# A nanobody against the helix and sheet of a DUF1330 protein

The target was a DUF1330 domain-containing protein from Pseudomonadota. Its site combined a helical stretch with neighbouring β-strands.

Target sequence: MTAFFVSRIKVKDPAKMQDYAAATGPTIAGHKGALVLRGRAVQTLIGEDAGLHMTSVVQFPDIEALTAWFNSPEYQQHAGLRDEAGDMQFVVYQDPSA

Starting nanobody (VHH) sequence: QLQLVESGGGLVQAGGSLRLSCTASGRLLGAGWFRQGPGKEREFVASITASGSSTYYADSVKGRFTISRDNAKNTLYLQMNSLKSEDTAVYYCAKLDFFFFIDGKATPSDADVWGKGTRVTVSS

Co-folded model of the target and the binder:
Amino acid sequence: MTAFFVSRIKVKDPAKMQDYAAATGPTIAGHKGALVLRGRAVQTLIGEDAGLHMTSVVQFPDIEALTAWFNSPEYQQHAGLRDEAGDMQFVVYQDPSA
Amino acid sequence: QLQLVESGGGLVQAGGSLRLSCTASGRLLGAGWFRQGPGKEREFVASITASGSSTYYADSVKGRFTISRDNAKNTLYLQMNSLKSEDTAVYYCAKLDFFFFIDGKATPSDADVWGKGTRVTVSS
Repeated sequence: MTAFFVSRIKVKDPAKMQDYAAATGPTIAGHKGALVLRGRAVQTLIGEDAGLHMTSVVQFPDIEALTAWFNSPEYQQHAGLRDEAGDMQFVVYQDPSA
Repeated sequence: QLQLVESGGGLVQAGGSLRLSCTASGRLLGAGWFRQGPGKEREFVASITASGSSTYYADSVKGRFTISRDNAKNTLYLQMNSLKSEDTAVYYCAKLDFFFFIDGKATPSDADVWGKGTRVTVSS
């Protein structure tokens, strides 16, 4: 049952964002994850503007793989860099028909 | 507005070397080199993260080209060794988007800002 997370990102340090992406991208692939969508914020159509800059959608084979990736030492060693790079929210989703 | 100016291009014999430079008018962040050969589309050559912690290369240049940077000078470099006639192109410096650095594959659409280009001609 595929699972994915959607990130909502407000950038604090653009250089550290790039370092974070470069360091953590391989850890996603190592857990069979893939970046399936990415975007820069353009406008808010409904609701208050949260000042977000970027989003990504990262898909995994199942929620177990996603959870193992997030909790893995190779990802978590970059948590400090992540927090310095930006304010981020990762929300995990699964197909509701499962 | 960020401006990028390439230099170091020229005529060189096959097997030779050139070093390209790209000077930015301000903080460059992650950056890379692209090239456009005659009658071809612009293609990725090499890229480097803002800190220099990671580099990426097109298969056609691996082992021959080296990307580097000097952040104190806002300057990006491309050392090109063992040049081939196929390397003949206009070389462009570009500032790259965050998303490029997740998977290490760049297309021209990943570039925020382009330089004017510097011509490299490799003669046999």

Residues are numbered sequentially along each chain, without an antibody numbering scheme. None of these binders was made or assayed, so every structure and binding effect is a prediction.

On the target's helix, binder Leu29 and Ala50 lay against Ala15, Ser51 and Ser53 hydrogen-bonded to Asp19, and Phe98 and Phe101 covered the surface around Ala21. On the target's strands, binder Phe99 lay across Arg38, Gly39, Met54 and Thr55, while binder Asp97, Asp110 and Asp112 formed salt bridges with Arg38 or Arg40.

## Target Arg38 and the helix face

Trial 1 changed binder Thr107 to Arg and was predicted to boost binding. The threonine had no steady partner, whereas the arginine lay against target Arg38. Guanidinium groups can stack despite their like charge, which may explain the gain. Binder Leu29 and Phe99 lost contact with target Pro14 and Thr55, respectively, but the substitution was carried forward.

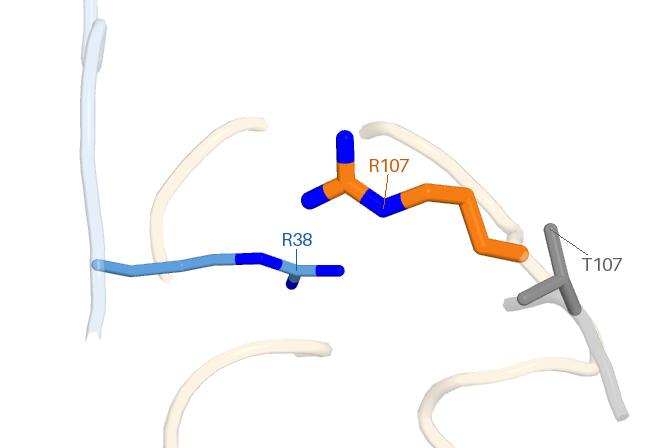
Binder Thr107 to Arg beside target Arg38, with the old side chain gray, the new one orange and the target blue. Throughout, dashed lines are the polar contacts of just the one model drawn; the text counts only contacts that most of the models share.

Trial 2 combined binder Ala50 to Ile with Leu96 to Lys, and the variant was predicted to bind far worse. Ala50 had rested on target Ala15, and Leu96 had made a backbone hydrogen bond to target Gln18. No reliable pose emerged, so crowding at position 50 and the new charge at 96 both remained possible causes.

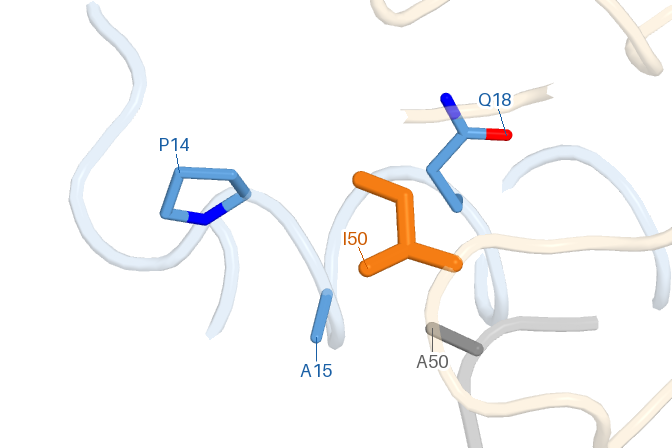
Binder Ala50 to Ile, with target Pro14, Ala15 and Gln18.

In trial 3, binder Arg107 to Lys was predicted to be deleterious. Lysine kept a positive charge near target Arg38 but no longer lay against it, suggesting repulsion without the compensation of stacking. A new backbone hydrogen bond between binder Phe101 and target Ala22 did not make up the difference, and Arg107 stayed.

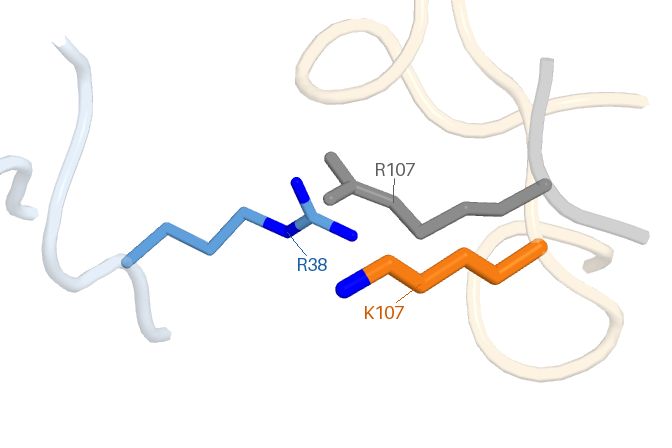
Binder Arg107 to Lys, next to target Arg38.

Binder Phe101 to His, in trial 4, was predicted to diminish binding. Phenylalanine had covered target Gln18, Ala21 and Ala22, while the variant could not be placed with confidence. A smaller, more polar ring probably suited these alanine methyl groups less well.

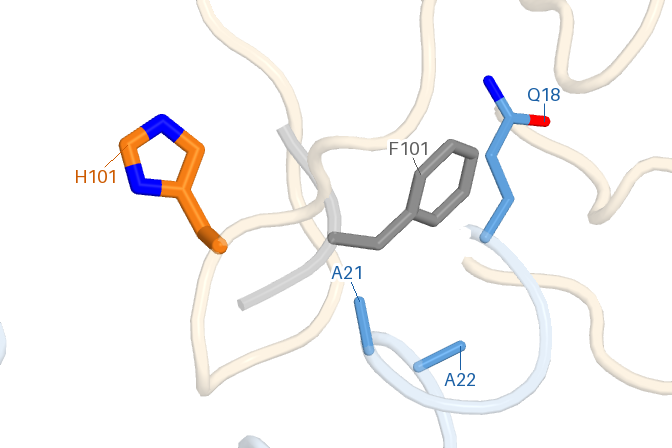
Binder Phe101 to His, overlaid on the earlier pose, with target Gln18, Ala21 and Ala22.

## The strands and the adjoining helix

Trial 5 paired binder Phe99 to Trp with Asp110 to Ser and was predicted to be beneficial. Tryptophan kept the phenylalanine's contacts with target Arg38, Gly39 and Met54, reached Leu35 and Arg40, and hydrogen-bonded to target Ser56 and the Thr55 backbone. Position 110 gave up its salt bridge to target Arg38, which instead gained one with binder Asp97 and a hydrogen bond with binder Ser109. Binder Leu29 also regained target Pro14. The broad indole and its NH donor offered a plausible explanation, although neither substitution was isolated. Both entered the best design so far.

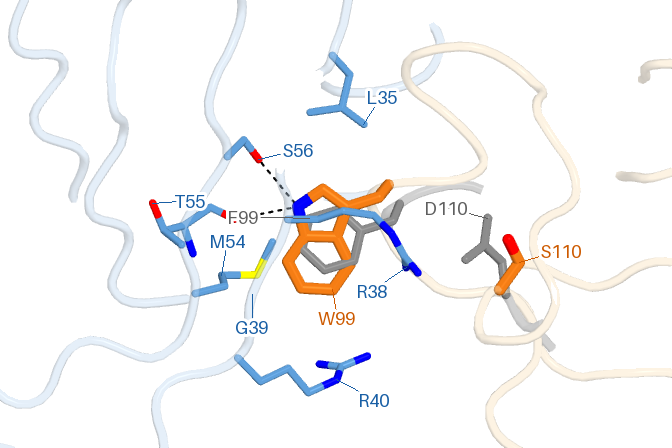
Binder Phe99 to Trp and Asp110 to Ser, with target strand residues including Arg38, Met54 and Ser56.

Trial 6, binder Ser51 to Lys with Tyr56 to Trp, was predicted to be very harmful. Ser51 had hydrogen-bonded to target Asp19 and Tyr56 had grazed target Ala22, but neither replacement found a steady partner. Binder Trp99, Arg107 and Asp112 also lost interactions with target Ser56, Arg38 and Arg40, respectively, so the disturbance apparently reached the strands. The pair was discarded.

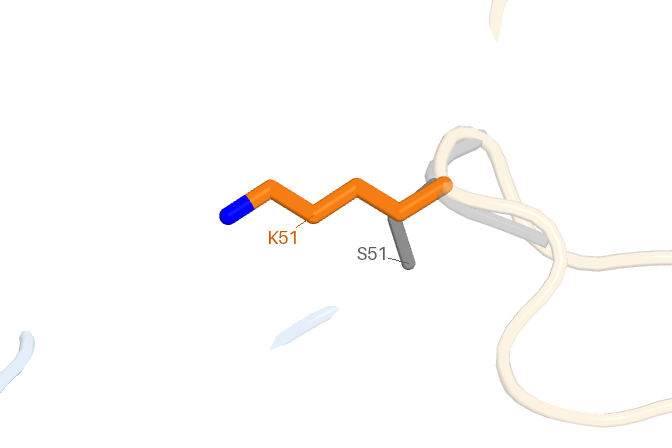
Binder Ser51 to Lys, with the old binder overlaid on the new pose and no target residue near enough to draw.

In trial 7, binder Trp99 to Glu was predicted to diminish binding sharply, and no dependable pose was found. An acid might seem suited to target Arg38 and Arg40, but glutamate could hardly replace a ring spread across Leu35, Gly39 and Met54. This patch appeared to need surface coverage more than opposite charge.

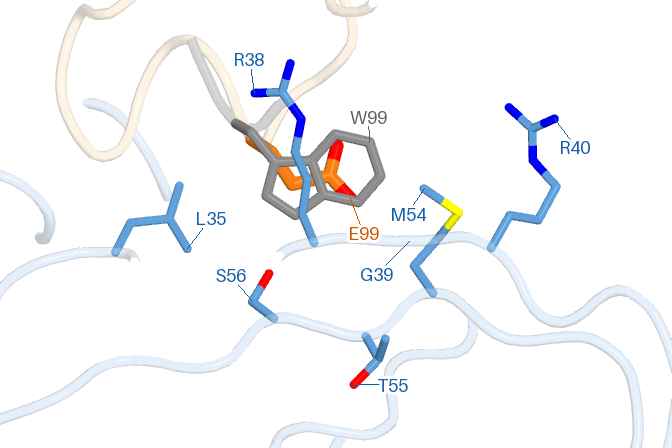
Binder Trp99 to Glu, with target residues including Leu35, Arg38, Arg40 and Met54.

Trial 8 changed binder Trp99 to Leu and Arg107 to Thr, giving a variant predicted to bind far worse. Its placement was uncertain. Leucine lacks the indole's breadth and hydrogen-bond donor, and threonine had earlier made no steady contact with target Arg38, so both substitutions may have contributed.

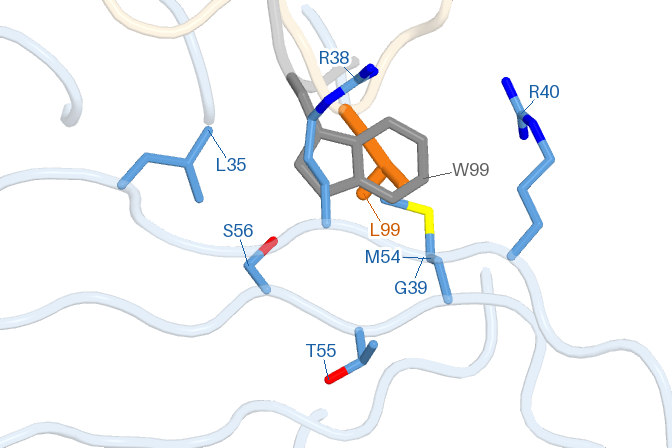
Binder Trp99 to Leu, overlaid on the earlier pose, near target Leu35, Arg38, Met54 and Ser56.

## The helix from Ala15 to Ala22

Binder Thr49 to Lys and Phe101 to Ala, in trial 9, were together predicted to be strongly deleterious. Thr49 had only brushed target Gln18, Asp19 and Ala22, beside the patch covered by Phe101. The variant had no credible pose. Removing the ring and introducing a long, charged side chain nearby could each have been responsible.

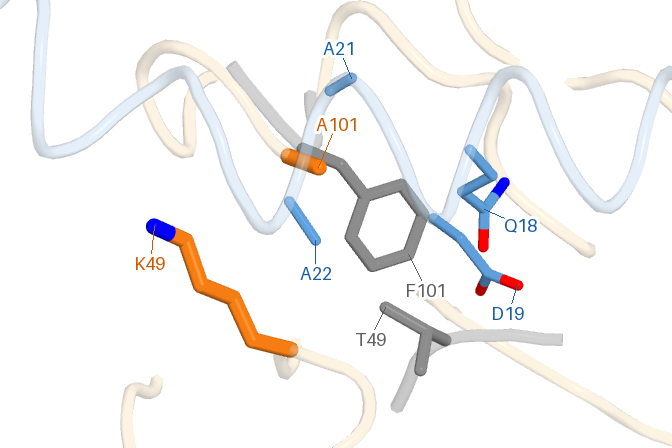
Binder Phe101 to Ala and Thr49 to Lys, with target Gln18, Asp19, Ala21 and Ala22.

Trial 10 combined binder Phe98 to Asn with Phe101 to Trp and was predicted to diminish binding greatly. Phe98 had bridged helix and sheet through target Met17, Ala21 and Met54, with Phe101 alongside on the helix. Polar asparagine seemed poorly suited to that nonpolar surface, but without a reliable pose or separate variants the cause stayed open.

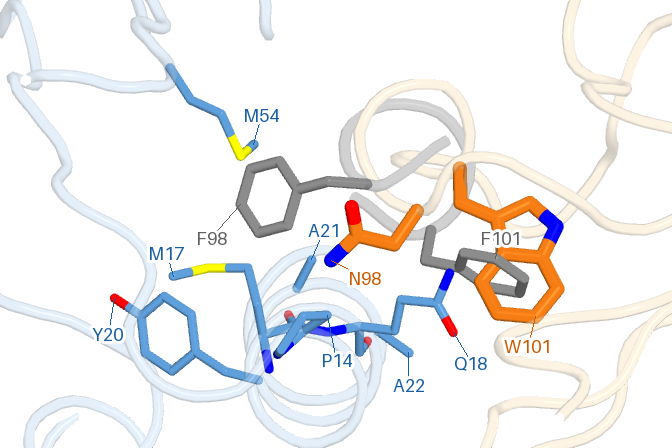
Binder Phe98 to Asn and Phe101 to Trp, with target residues including Met17, Ala21 and Met54.

Trial 11, binder Ser51 to Arg with Leu96 to Asp, was predicted to be very harmful. Arg51 touched target Ala15 and replaced serine's hydrogen bond to Asp19 with a salt bridge. Asp96 kept the backbone hydrogen bond to target Gln18 and paired with Arg40. However, the pose shifted: binder Phe98 left target Met17 and Ala21, and binder Asp97 lost target Arg38. The new ion pairs apparently did not repay those losses, and the trial 5 design remained the best so far.

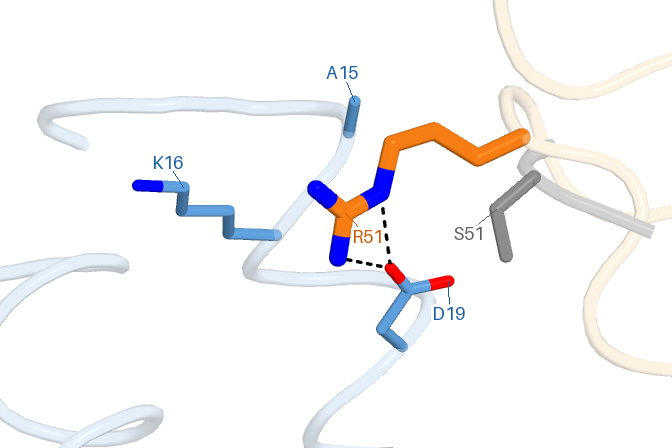
Binder Ser51 to Arg, with target Ala15, Lys16 and Asp19.

Trial 12, binder Ser51 to Arg with Thr55 to Ile, was predicted to be helpful. Arg51 again formed a salt bridge with target Asp19, and it lay along Ala15 and Lys16 despite the latter's like charge. Binder position 55 had no steady contact before or after, and binder Ser109 lost its hydrogen bond to target Arg38. Both substitutions were kept. The comparison suggested that Asp96 had been the liability in trial 11, although a contribution from Ile55 could not be excluded.

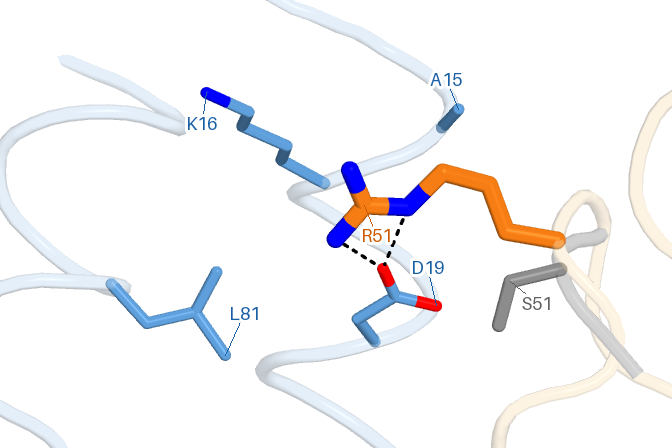
Binder Ser51 to Arg, with target Ala15, Lys16, Asp19 and Leu81.

## The aromatic core and its rim

In trial 13, binder Ala50 to Ser with Trp99 to Leu was predicted to be severely deleterious. Ala50 had touched target Ala15 and made a backbone hydrogen bond to Gln18, while Trp99 had spanned the strands. As in trial 8, a leucine variant yielded no trustworthy pose. This pointed to the missing indole, although a second substitution was present each time.

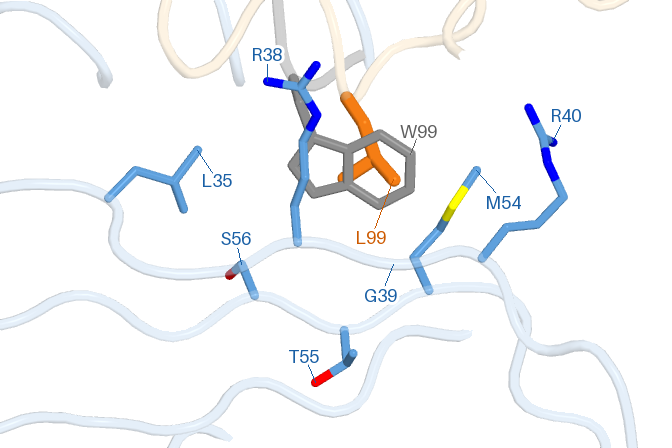
Binder Trp99 to Leu, with target residues including Leu35, Arg38, Met54 and Ser56.

Trial 14 changed binder Tyr56 to Arg and Ser109 to Gly, and the variant was predicted to bind better. Position 56 lost its faint contact with target Ala22, and position 109 still only skimmed target Arg38, so direct contacts did not explain the gain. Binder Pro108, however, acquired a backbone hydrogen bond to Arg38, perhaps because glycine let the loop adjust. This became the best design so far.

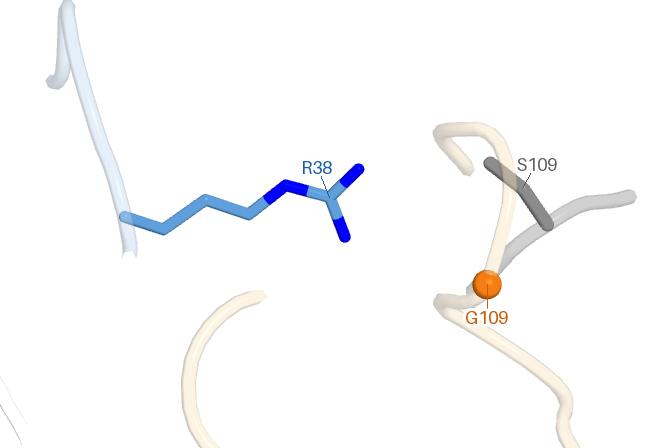
Binder Ser109 to Gly, beside target Arg38.

Binder Phe98 to Val with Phe101 to Trp, in trial 15, was predicted to diminish binding markedly. Valine kept target Met17 and Met54 but lost Ala21, which Trp101 added to its position's contacts with Gln18 and Ala22. Binder Leu96 lost its backbone hydrogen bond to target Gln18. Both replacements were hydrophobic, so shape seemed to matter as well as polarity.

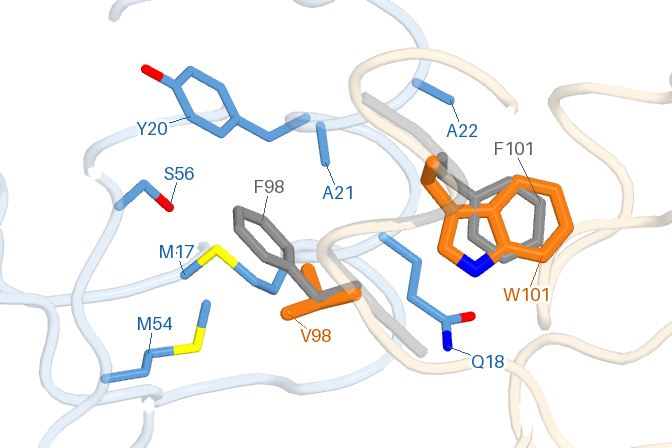
Binder Phe98 to Val and Phe101 to Trp, with target residues including Met17, Gln18, Ala21 and Met54.

Trial 16 combined binder Arg51 to Ala with Arg107 to Glu and was predicted to be highly harmful. Alanine gave up the contacts with target Ala15, Lys16 and Asp19, and glutamate did not engage target Arg38 despite its opposite charge. Binder Asp97 and Pro108 also lost Arg38, and Leu29 lost target Pro14. New contacts from binder Asp103 to target Leu35 and binder Ser110 to Arg38 did not compensate.

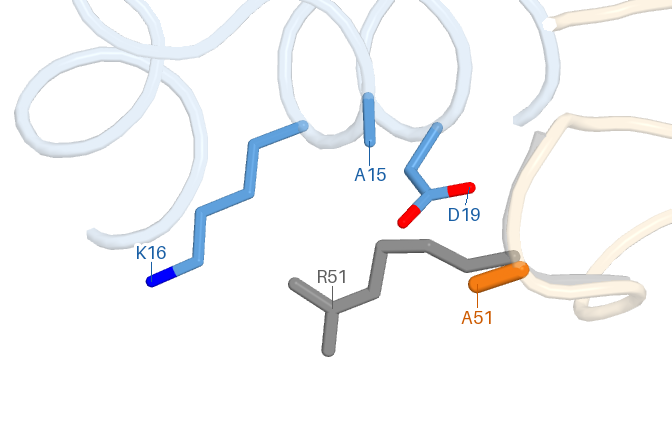
Binder Arg51 to Ala, with target Ala15, Lys16 and Asp19.

## The interface as a whole

The best design overall came from trial 14 and was predicted to bind far better than the starting nanobody. It carried Ser51 to Arg, Thr55 to Ile, Tyr56 to Arg, Phe99 to Trp, Thr107 to Arg, Ser109 to Gly and Asp110 to Ser.

Final sequence: QLQLVESGGGLVQAGGSLRLSCTASGRLLGAGWFRQGPGKEREFVASITARGSSIRYADSVKGRFTISRDNAKNTLYLQMNSLKSEDTAVYYCAKLDFWFFIDGKARPGSADVWGKGTRVTVSS

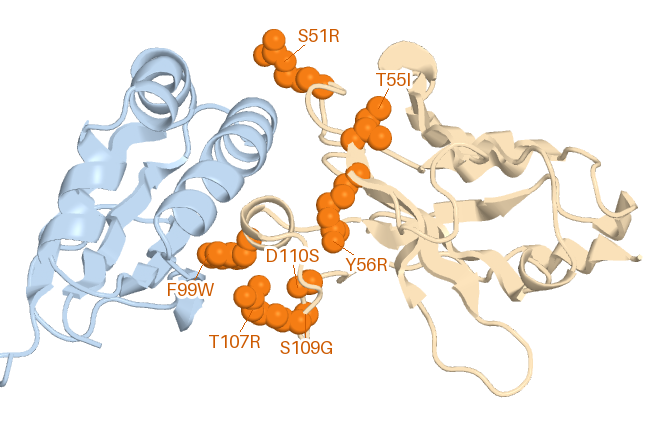
The final complex, with the target pale blue, the binder pale orange and side chains that differ from the start as orange spheres.

The predictions favored an aromatic core in the binder: a broad, hydrogen-bonding tryptophan at 99 on the strands, phenylalanine at 98 between helix and sheet, and phenylalanine at 101 on the helix. Around it, they favored arginine at 51 to pair with target Asp19, and backbone hydrogen bonds to target Gln18. Target Arg38 was best served by binder Arg107 lying against it, Asp97 supplying the opposite charge and Pro108 a backbone hydrogen bond, possibly helped by Gly109.

The predictions argued against smaller side chains at the aromatic positions and against lysine at 107. Less certainly, since these changes came in pairs, they also disfavored altering Ala50 or Leu96 and enlarging Phe101. Matching the target's charges was not enough, as every variant that introduced an acid at binder position 96, 99 or 107 was predicted to bind far worse.